The target was a bacterial DUF3833 domain-containing protein.

Target sequence: MNRLKNLILLGAVMVLSACTSPSLSHYDNTTPTLDIKEYFDGPIQAWGVVQDWRGNVTRKFDIEMVGSWDGDTGTLEEDFVYDNGKTQRRVWNITKISDKDYEGTASDIKGKARGQTNGNAVQWQYQMNLEVDGKTYLVTFDDWMFAMKDGVLINRSYIKKFGITVAELTIFMKKK

Starting nanobody, numbered sequentially along the chain: EVQLVESGGGLVQAGGSLRLSCVASGITVSTAALAWYRQPPGNERDWVATIVRYTIVYADSVKGRFTVSRDNAKNTLYLQMNSLEPEDTATYYCWDPYNDIWGQGTLVTVSS

Predicted structure:
Amino acid sequence: MNRLKNLILLGAVMVLSACTSPSLSHYDNTTPTLDIKEYFDGPIQAWGVVQDWRGNVTRKFDIEMVGSWDGDTGTLEEDFVYDNGKTQRRVWNITKISDKDYEGTASDIKGKARGQTNGNAVQWQYQMNLEVDGKTYLVTFDDWMFAMKDGVLINRSYIKKFGITVAELTIFMKKK
Amino acid sequence: EVQLVESGGGLVQAGGSLRLSCVASGITVSTAALAWYRQPPGNERDWVATIVRYTIVYADSVKGRFTVSRDNAKNTLYLQMNSLEPEDTATYYCWDPYNDIWGQGTLVTVSS
């Protein structure tokens, strides 16, 4: 294996990642300020689509969410309803670590999710085993949430396998 | 223990209406996920509608004709069926997907 080939490949990957990777620091001083504990408290309704790598919508769903907090520890119940009537329930257990840092667990994720806030933005990142066409893949969910006015939140999720985006989610949320 | 009991089925002419009831115990209807399914004679169960908190989703075949509602004081889920067609003839079931509990069903027969 050529050492030069490895150096060129590593450099190209780093350049592409730097050009395409979002940065939470970009949202310094943006408004309205998004705090996970404040937003995800009480009932929230959401609507979402999944797009494959070609941009085609492959799945539609609704989510009913209820957040509740006891100090810096919270629970976010998520009830998914798909357009074929099937349901899925996920319960996040969330801890506020600092003013800008959160952690979470759920039964269907691997390890802990990490959350960071800045301005009107939140990044929430976790791993899970995702079934696609009868096969299971370990994927990373890279969720970016942006606060809008009137209790609206737009979530853009990038589902990555080996660092490559294989699907995207767009979720519109509204506080009730 | 979760229990679901359907009632309100019967014989009705095409174009008519019926209201089905699903009385729940062991769960709270206002916060539960519940679904209506139906099984036509000699066929598999077909999805009709699902309710989760404030979200209701309907199968395309019943949209605009069927309406799901609740009476929280009676812990009861309803299915209002309007503009009934012979193809709506089936045994109707209430289902709790999280506990995997089915009711015993109520028969609806729609005559021509």
């Amino acid at each position: 294996m050529n050492r030069l080939k490895n150096l060129i490949l590593l450099g190209a990957v780093m350049v592409l990642s730097a050009c395409t990777s979002p940065s939470l620091s970009h949202y310094d001083n943006t408004t309205p300020t998004l705090d996970i504990k404040e937003y995800f408290d009480g009932p929230i309704q959401a609507w979402g689509v999944v797009q494959d790598w070609r941009g085609n919508v492959t799945r539609k769903f609704d989510i009913e969410m209820v957040g509740s907090w006891d100090g810096d520890t919270g629970t976010l119940e998520e009830d998914f309803v798909y357009d074929n009537g099937k349901t899925q329930r996920r319960v996040w257990n969330i801890t506020k670590i600092s003013d800008k840092d959160y952690e979470g667990t759920a039964s269907d994720i691997k390890g802990k999710a990490r959350g960071q806030t800045n301005g009107n933005a939140v990044q929430w990142q976790y791993q899970m085993n995702l079934e696609v066409d009868g096969k299971t893949y370990l994927v990373t969910f890279d969720d970016w949430m942006f606060a809008m006015k009137d209790g609206v939140l737009i979530n853009r999720s990038y589902i990555k396998k080996f660092g490559i985006t294989v699907a995207e989610l767009t979720i519109f949320m509204k506080k009730k | 223990e979760v229990q679901l009991v359907e009632s309100g089925g019967g014989l009705v002419q095409a174009g008519g209406s019926l209201r089905l009831s699903c009385v729940a115990s062991g769960i709270t209807v206002s916060t539960a996920a519940l679904a209506w399914y139906r099984q036509p004679p000699g066929n598999e169960r077909d999805w009709v509608a699902t309710i989760v908190r404030y979200t209701i989703v309907y199968a395309d075949s019943v949209k605009g004709r069927f309406t799901v509602s609740r009476d929280n004081a009676k812990n009861t889920l309803y299915l209002q069926m309007n503009s009934l067609e012979p193809e709506d003839t089936a045994t109707y079931y209430c289902w709790d997907p999280y506990n995997d509990i089915w009711g015993q069903g109520t028969l609806v027969t729609v005559s021509s």

Binding was never measured; all structures and outcomes described here were computed predictions.

Bearing the R53→L mutation in CDR2, the nanobody was predicted to bind far less strongly than the starting design. The arginine had formed salt bridges with the target's E77 and D79 and rested against E64 and V66, whereas the variant could not be placed reliably on the target. Leucine has no charge to offer this acidic patch, which probably explained the loss.

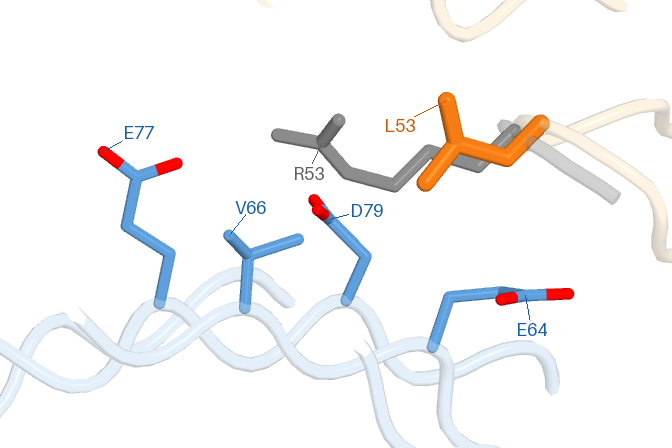
R53→L near target E64, V66, E77 and D79, with the old side chain in gray, the new one in orange and target residues in blue. These views use one predicted model apiece and draw its polar contacts as dashes; a bond that most other predictions lack is treated as absent in the text.

Under Y54→T, also in CDR2, the modelled interface became stronger. The tyrosine had lain against the target's K176 and shared a backbone hydrogen bond with E64. Threonine kept that bond and added hydrogen bonds to both E64 and K176, suggesting that a hydroxyl on a short side chain suited these charged neighbours better than one at the end of a ring. This variant became the working design.

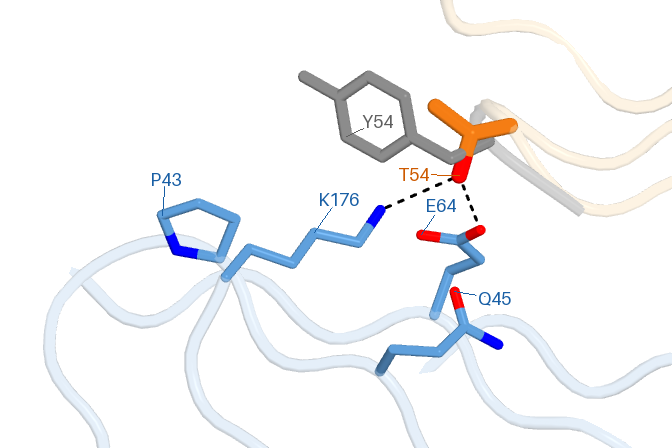
Y54→T with target P43, Q45, E64 and K176.

For V52→H, predicted binding was much lower than that of the working design. This CDR2 valine had sat against D79 and V81 of the target, and with histidine no dependable complex emerged. The larger, more polar ring may have fitted poorly where a compact hydrocarbon had met the strand.

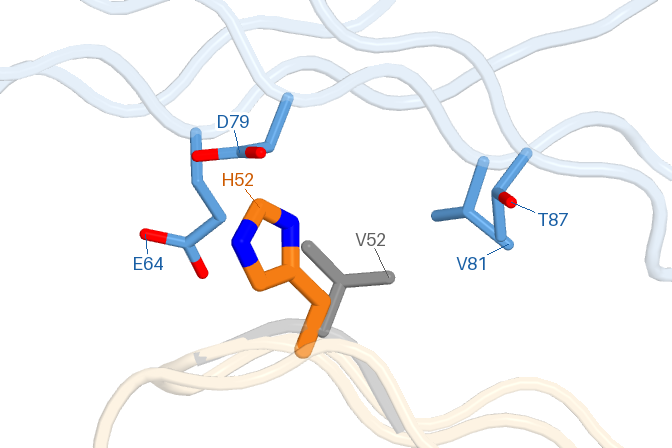
V52→H, overlaid on the earlier pose, with target E64, D79, V81 and T87.

The V57→T variant looked, in the prediction, like a far worse binder than the working design. V57, in CDR2, had touched only the target's V81, yet its replacement left the binding mode uncertain. Threonine has nearly the shape of valine but exchanges a methyl for a hydroxyl, so the contact probably depended on being nonpolar.

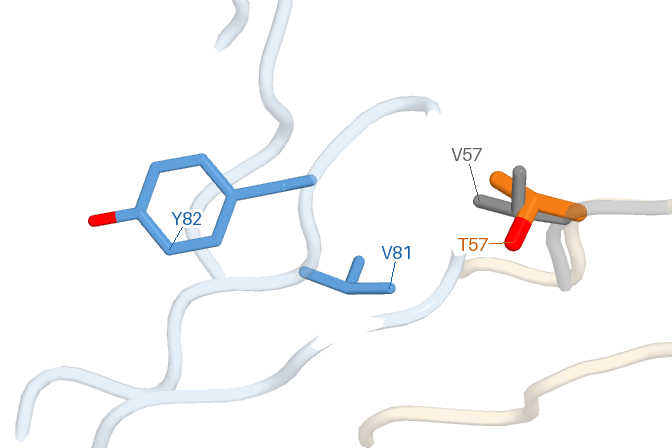
V57→T, superimposed on the earlier pose, with target V81 and Y82.

Applied together in CDR2, T50→I/T55→R were predicted to be highly detrimental to binding. T50 had leaned on the target's V81 and hydrogen-bonded to the backbone of G85. T55 had hydrogen-bonded to Q45 and E64 and lain against D62, E64 and V81. The variant had no well-defined position on the target. Either the lost hydroxyls or the bulk of arginine could have been responsible, and the two mutations could not be judged separately.

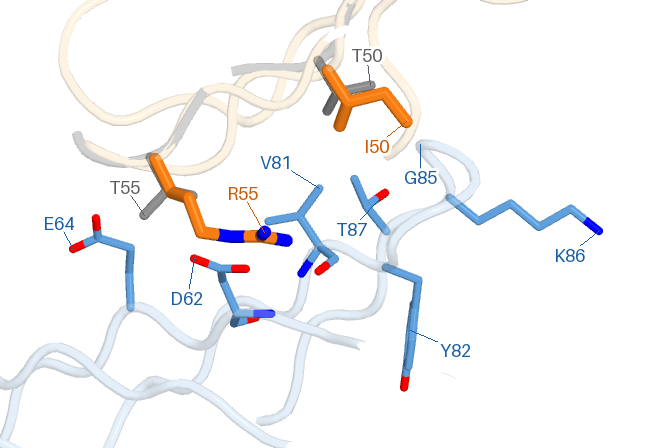
T50→I/T55→R, overlaid on the earlier pose, with target D62, E64, V81, Y82, G85, K86 and T87.

With T50→P, the nanobody was expected to bind much less strongly, and its placement was again unreliable. Proline has no hydroxyl with which to reproduce the threonine's hydrogen bond to the backbone of target G85. Its ring also restricts the main chain and might have distorted the start of CDR2.

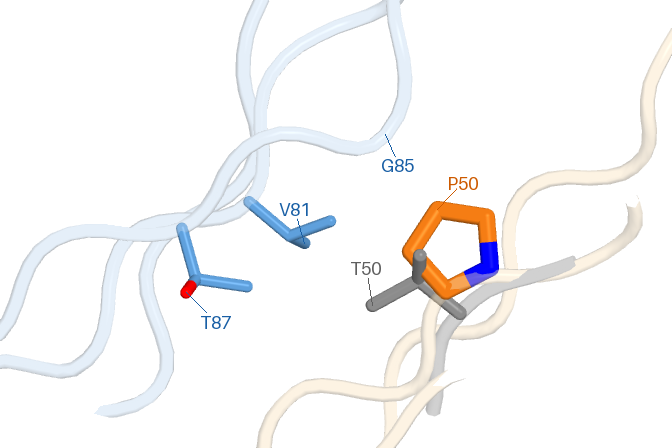
T50→P, set onto the earlier pose, with target V81, G85 and T87.

Under T50→L, the predicted interface became far weaker, with no trustworthy arrangement of the two proteins. Leucine could in principle have offered hydrophobic contact to the target's V81, but, like isoleucine and proline, its side chain cannot form a hydrogen bond. The three results were consistent with a need for a small polar residue facing target G85, and T50 was retained.

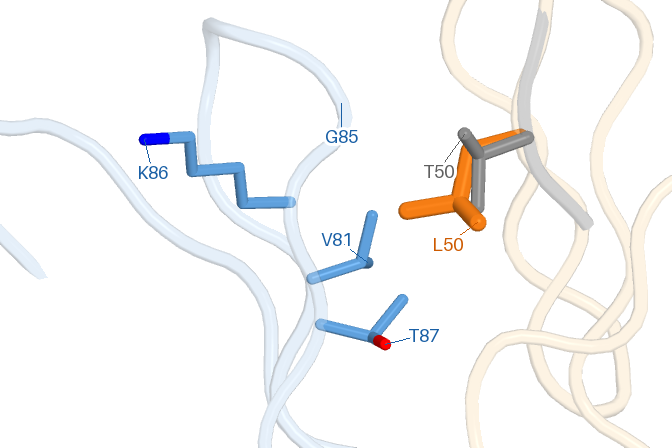
T50→L, superimposed on the earlier pose, with target V81, G85, K86 and T87.

For T54→R, computed binding was lower. Arginine kept the backbone hydrogen bond to the target's E64, formed a salt bridge with that residue and reached Q45, but gave up the threonine's other hydrogen bonds to E64 and K176. Elsewhere in the binder, V52 gained contact with target E64, while P97 lost contact with target T87. The salt bridge evidently did not compensate, perhaps because the long side chain fitted less well, and the working design kept T54.

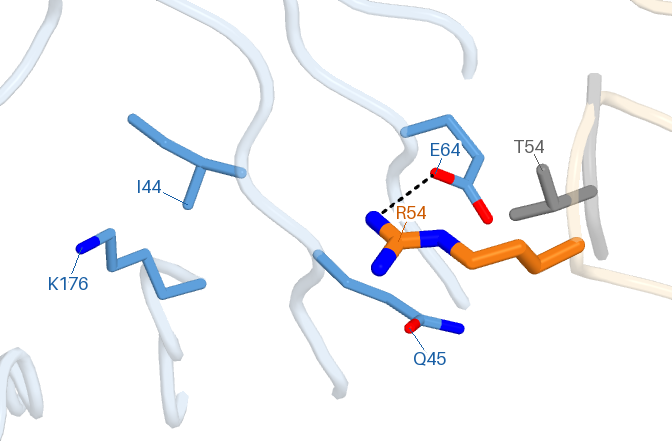
T54→R with target I44, Q45, E64 and K176.

The R53→K/T55→N variant looked like a better binder than the working design in the prediction. Lysine preserved the salt bridge to the target's D79 and lay against E64 and D79. It lost the bridge to E77, but also removed arginine's close approach to the like-charged target R89. Asparagine kept the hydrogen bond to target Q45 and the contact with D62, while giving up those with E64 and V81. Nearby, the binder's T50 settled against G85, and its T54 pressed against E64 but no longer bonded to K176.

Relief of charge repulsion may have contributed, although neither mutation could be credited alone. Both were carried into the working design.

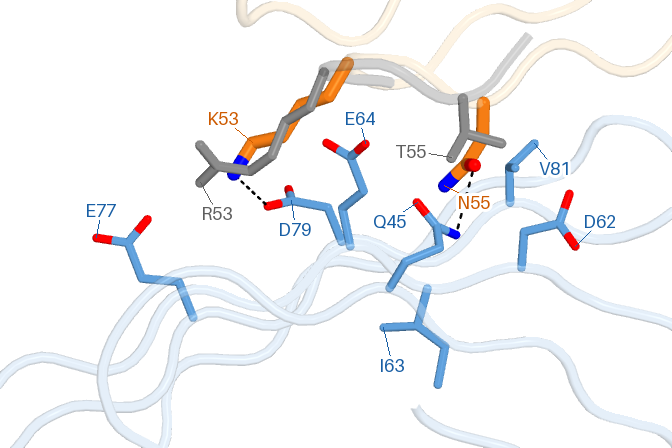
R53→K/T55→N with target Q45, D62, I63, E64, E77, D79 and V81.

Applied to this new background, V52→S was predicted to be very harmful to binding. The valine had by then been in contact with D79, V81 and T87 of the target, and the serine variant gave no convincing bound structure. Since a smaller polar residue fared as badly as the larger histidine, the position appeared to depend on valine's nonpolar surface and shape.

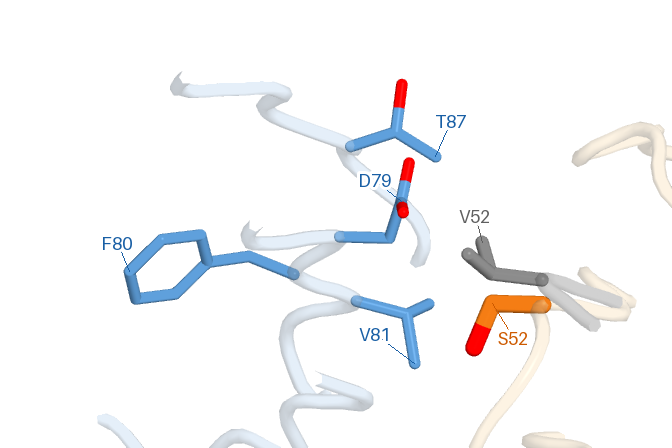
V52→S, overlaid on the earlier pose, with target D79, F80, V81 and T87.

Bearing A33→L in CDR1, the nanobody was modelled as binding far less strongly, and its position on the target was left in doubt. The alanine had made no consistent contact with the target, so lost interactions did not explain the result. Leucine may simply have been too large, crowding either the target or the adjacent binder loops.

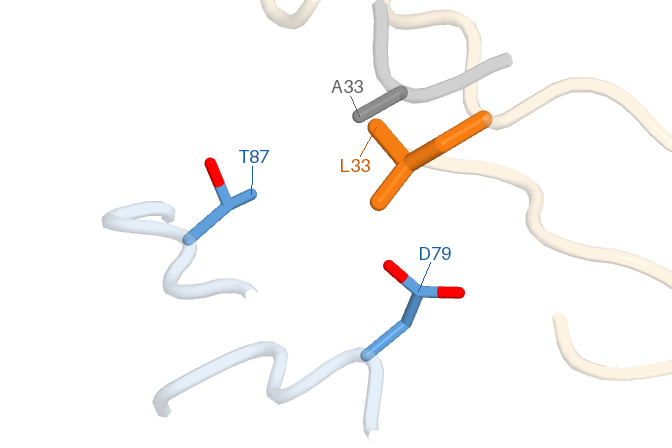
A33→L with target D79 and T87.

Under V57→I/Y98→I, the computed interface became much weaker, and no reliable complex was obtained. The binder's V57 had rested on target V81, while Y98, in CDR3, had hydrogen-bonded to D79 and lain against R89. Isoleucine has neither the hydroxyl nor the aromatic ring of tyrosine, which made position 98 a plausible source of the loss, although the added bulk at position 57 could not be excluded.

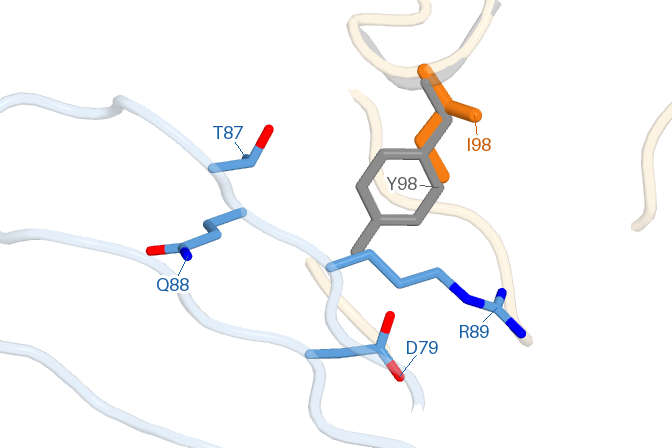
Y98→I, set onto the earlier pose, with target D79, T87, Q88 and R89.

For V52→L/T54→H, predicted binding was far lower. Leucine still met the target's D79 and V81 but exchanged T87 for E64. Histidine kept the contact and backbone hydrogen bond with E64, while losing the side-chain bond. The changes spread through the binder: Y37 gained a hydrogen bond to the backbone of target G85, W47 reached V81, and K53 traded its packing against E64 for a backbone bond. T50, however, lost both its contact and its hydrogen bond with G85. The two larger side chains may have shifted CDR2 from its seat, though their separate effects were unresolved.

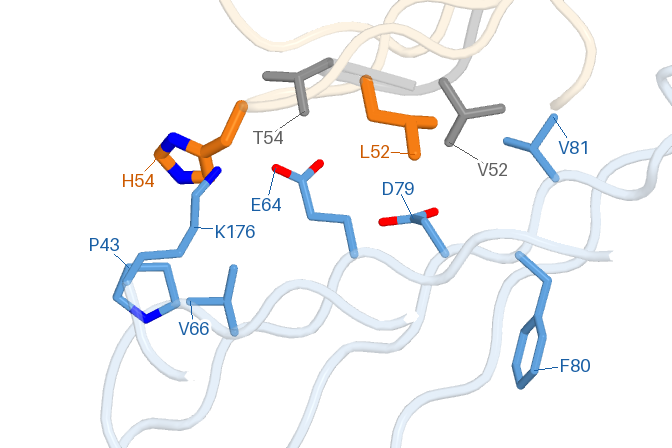
V52→L/T54→H with target P43, E64, V66, D79, F80, V81 and K176.

The T54→Y variant, which restored the starting residue, was predicted to be a worse binder than the working design. Tyrosine still lay against the target's E64, and the binder's N55 came into contact with it too, but both hydrogen bonds from position 54 were lost. This reinforced the inference that a short hydroxyl side chain served E64 better than an aromatic one.

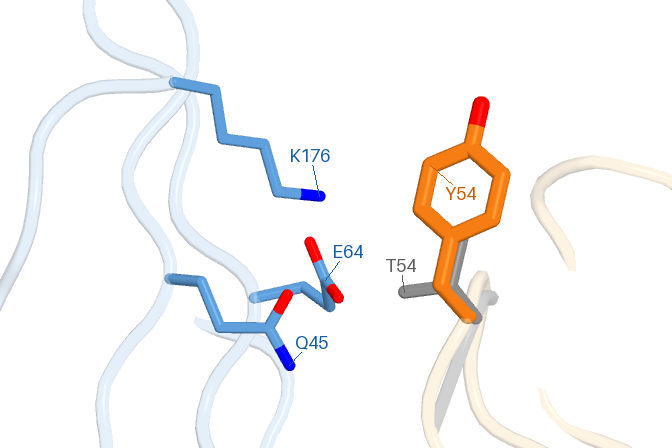
T54→Y with target Q45, E64 and K176.

Applied to the working design, N55→L was predicted to be strongly detrimental. Leucine touched more of the target, spanning D62, I63, E64 and V81, but lost asparagine's hydrogen bond to Q45. The binder also gained a salt bridge from K53 to E77, a hydrogen bond from T54 to K176 and a contact between V57 and D62. At the same time, its T50 came away from target G85 and its V52 from target V81. The new contacts apparently could not offset these losses and the placement of a hydrophobic side chain between two acids, so N55 was retained.

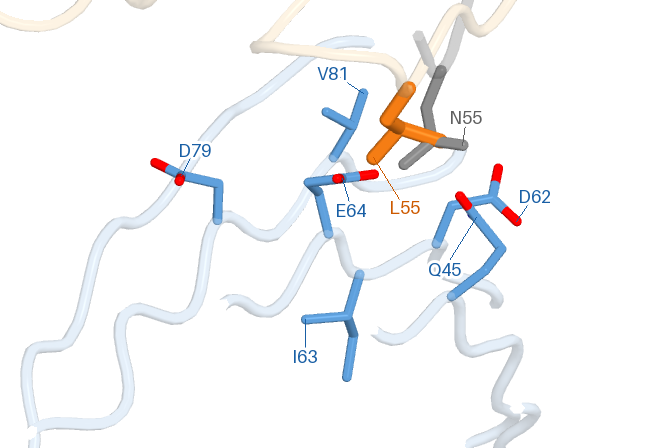
N55→L with target Q45, D62, I63, E64, D79 and V81.

Bearing P97→T in CDR3, the nanobody was predicted to bind more strongly. Proline had only rested against the target's T87, whereas threonine kept that contact and added a hydrogen bond. The binder's A33 also came to touch T87. Giving this target hydroxyl a polar partner probably accounted for the gain, and the mutation was kept.

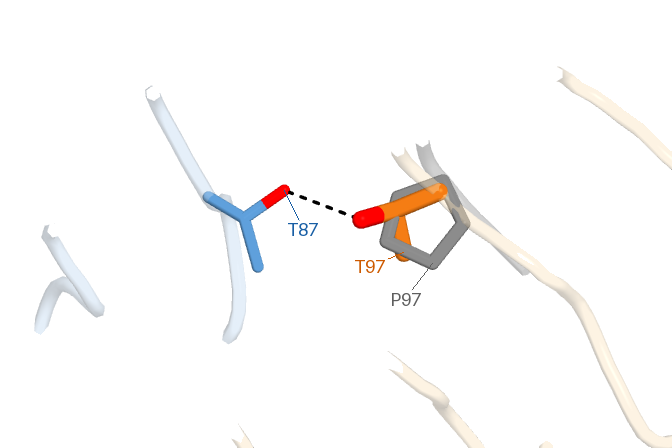
P97→T with target T87.

The best design overall thus combined R53→K/Y54→T/T55→N/P97→T. It was predicted to bind far better than the starting nanobody, and its interface was modelled with confidence.

Final sequence: EVQLVESGGGLVQAGGSLRLSCVASGITVSTAALAWYRQPPGNERDWVATIVKTNIVYADSVKGRFTVSRDNAKNTLYLQMNSLEPEDTATYYCWDTYNDIWGQGTLVTVSS

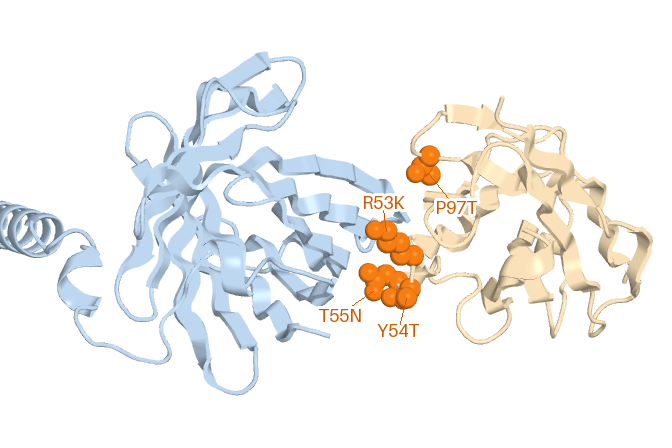
The whole final complex, with the target in pale blue, the binder in pale orange and the side chains that differ from the start as orange spheres.

Taken together, the predictions favored a binder that met the target's strands mainly through CDR2, with compact nonpolar side chains at V81 and polar ones around it. Valines at binder positions 52 and 57 covered target V81, while the threonine at 50 hydrogen-bonded to the backbone of G85. Framework W47, which was never varied, lay against target N84 and G85. The acidic patch was best served by a positive charge at binder position 53 for D79 and a threonine at 54 for E64, with asparagine at 55 bonding to Q45. In CDR3, threonine at 97 paired with target T87, and tyrosine at 98 spanned D79 and R89, although that tyrosine was never changed on its own.

The predictions disfavored polar replacements at binder positions 52 and 57, nonpolar ones at 50, 53 and 55, and large side chains at 33 and 54. Additional contacts were no guarantee of better predicted binding, particularly when they came at the expense of the hydrogen bond between the binder's T50 and the target's G85.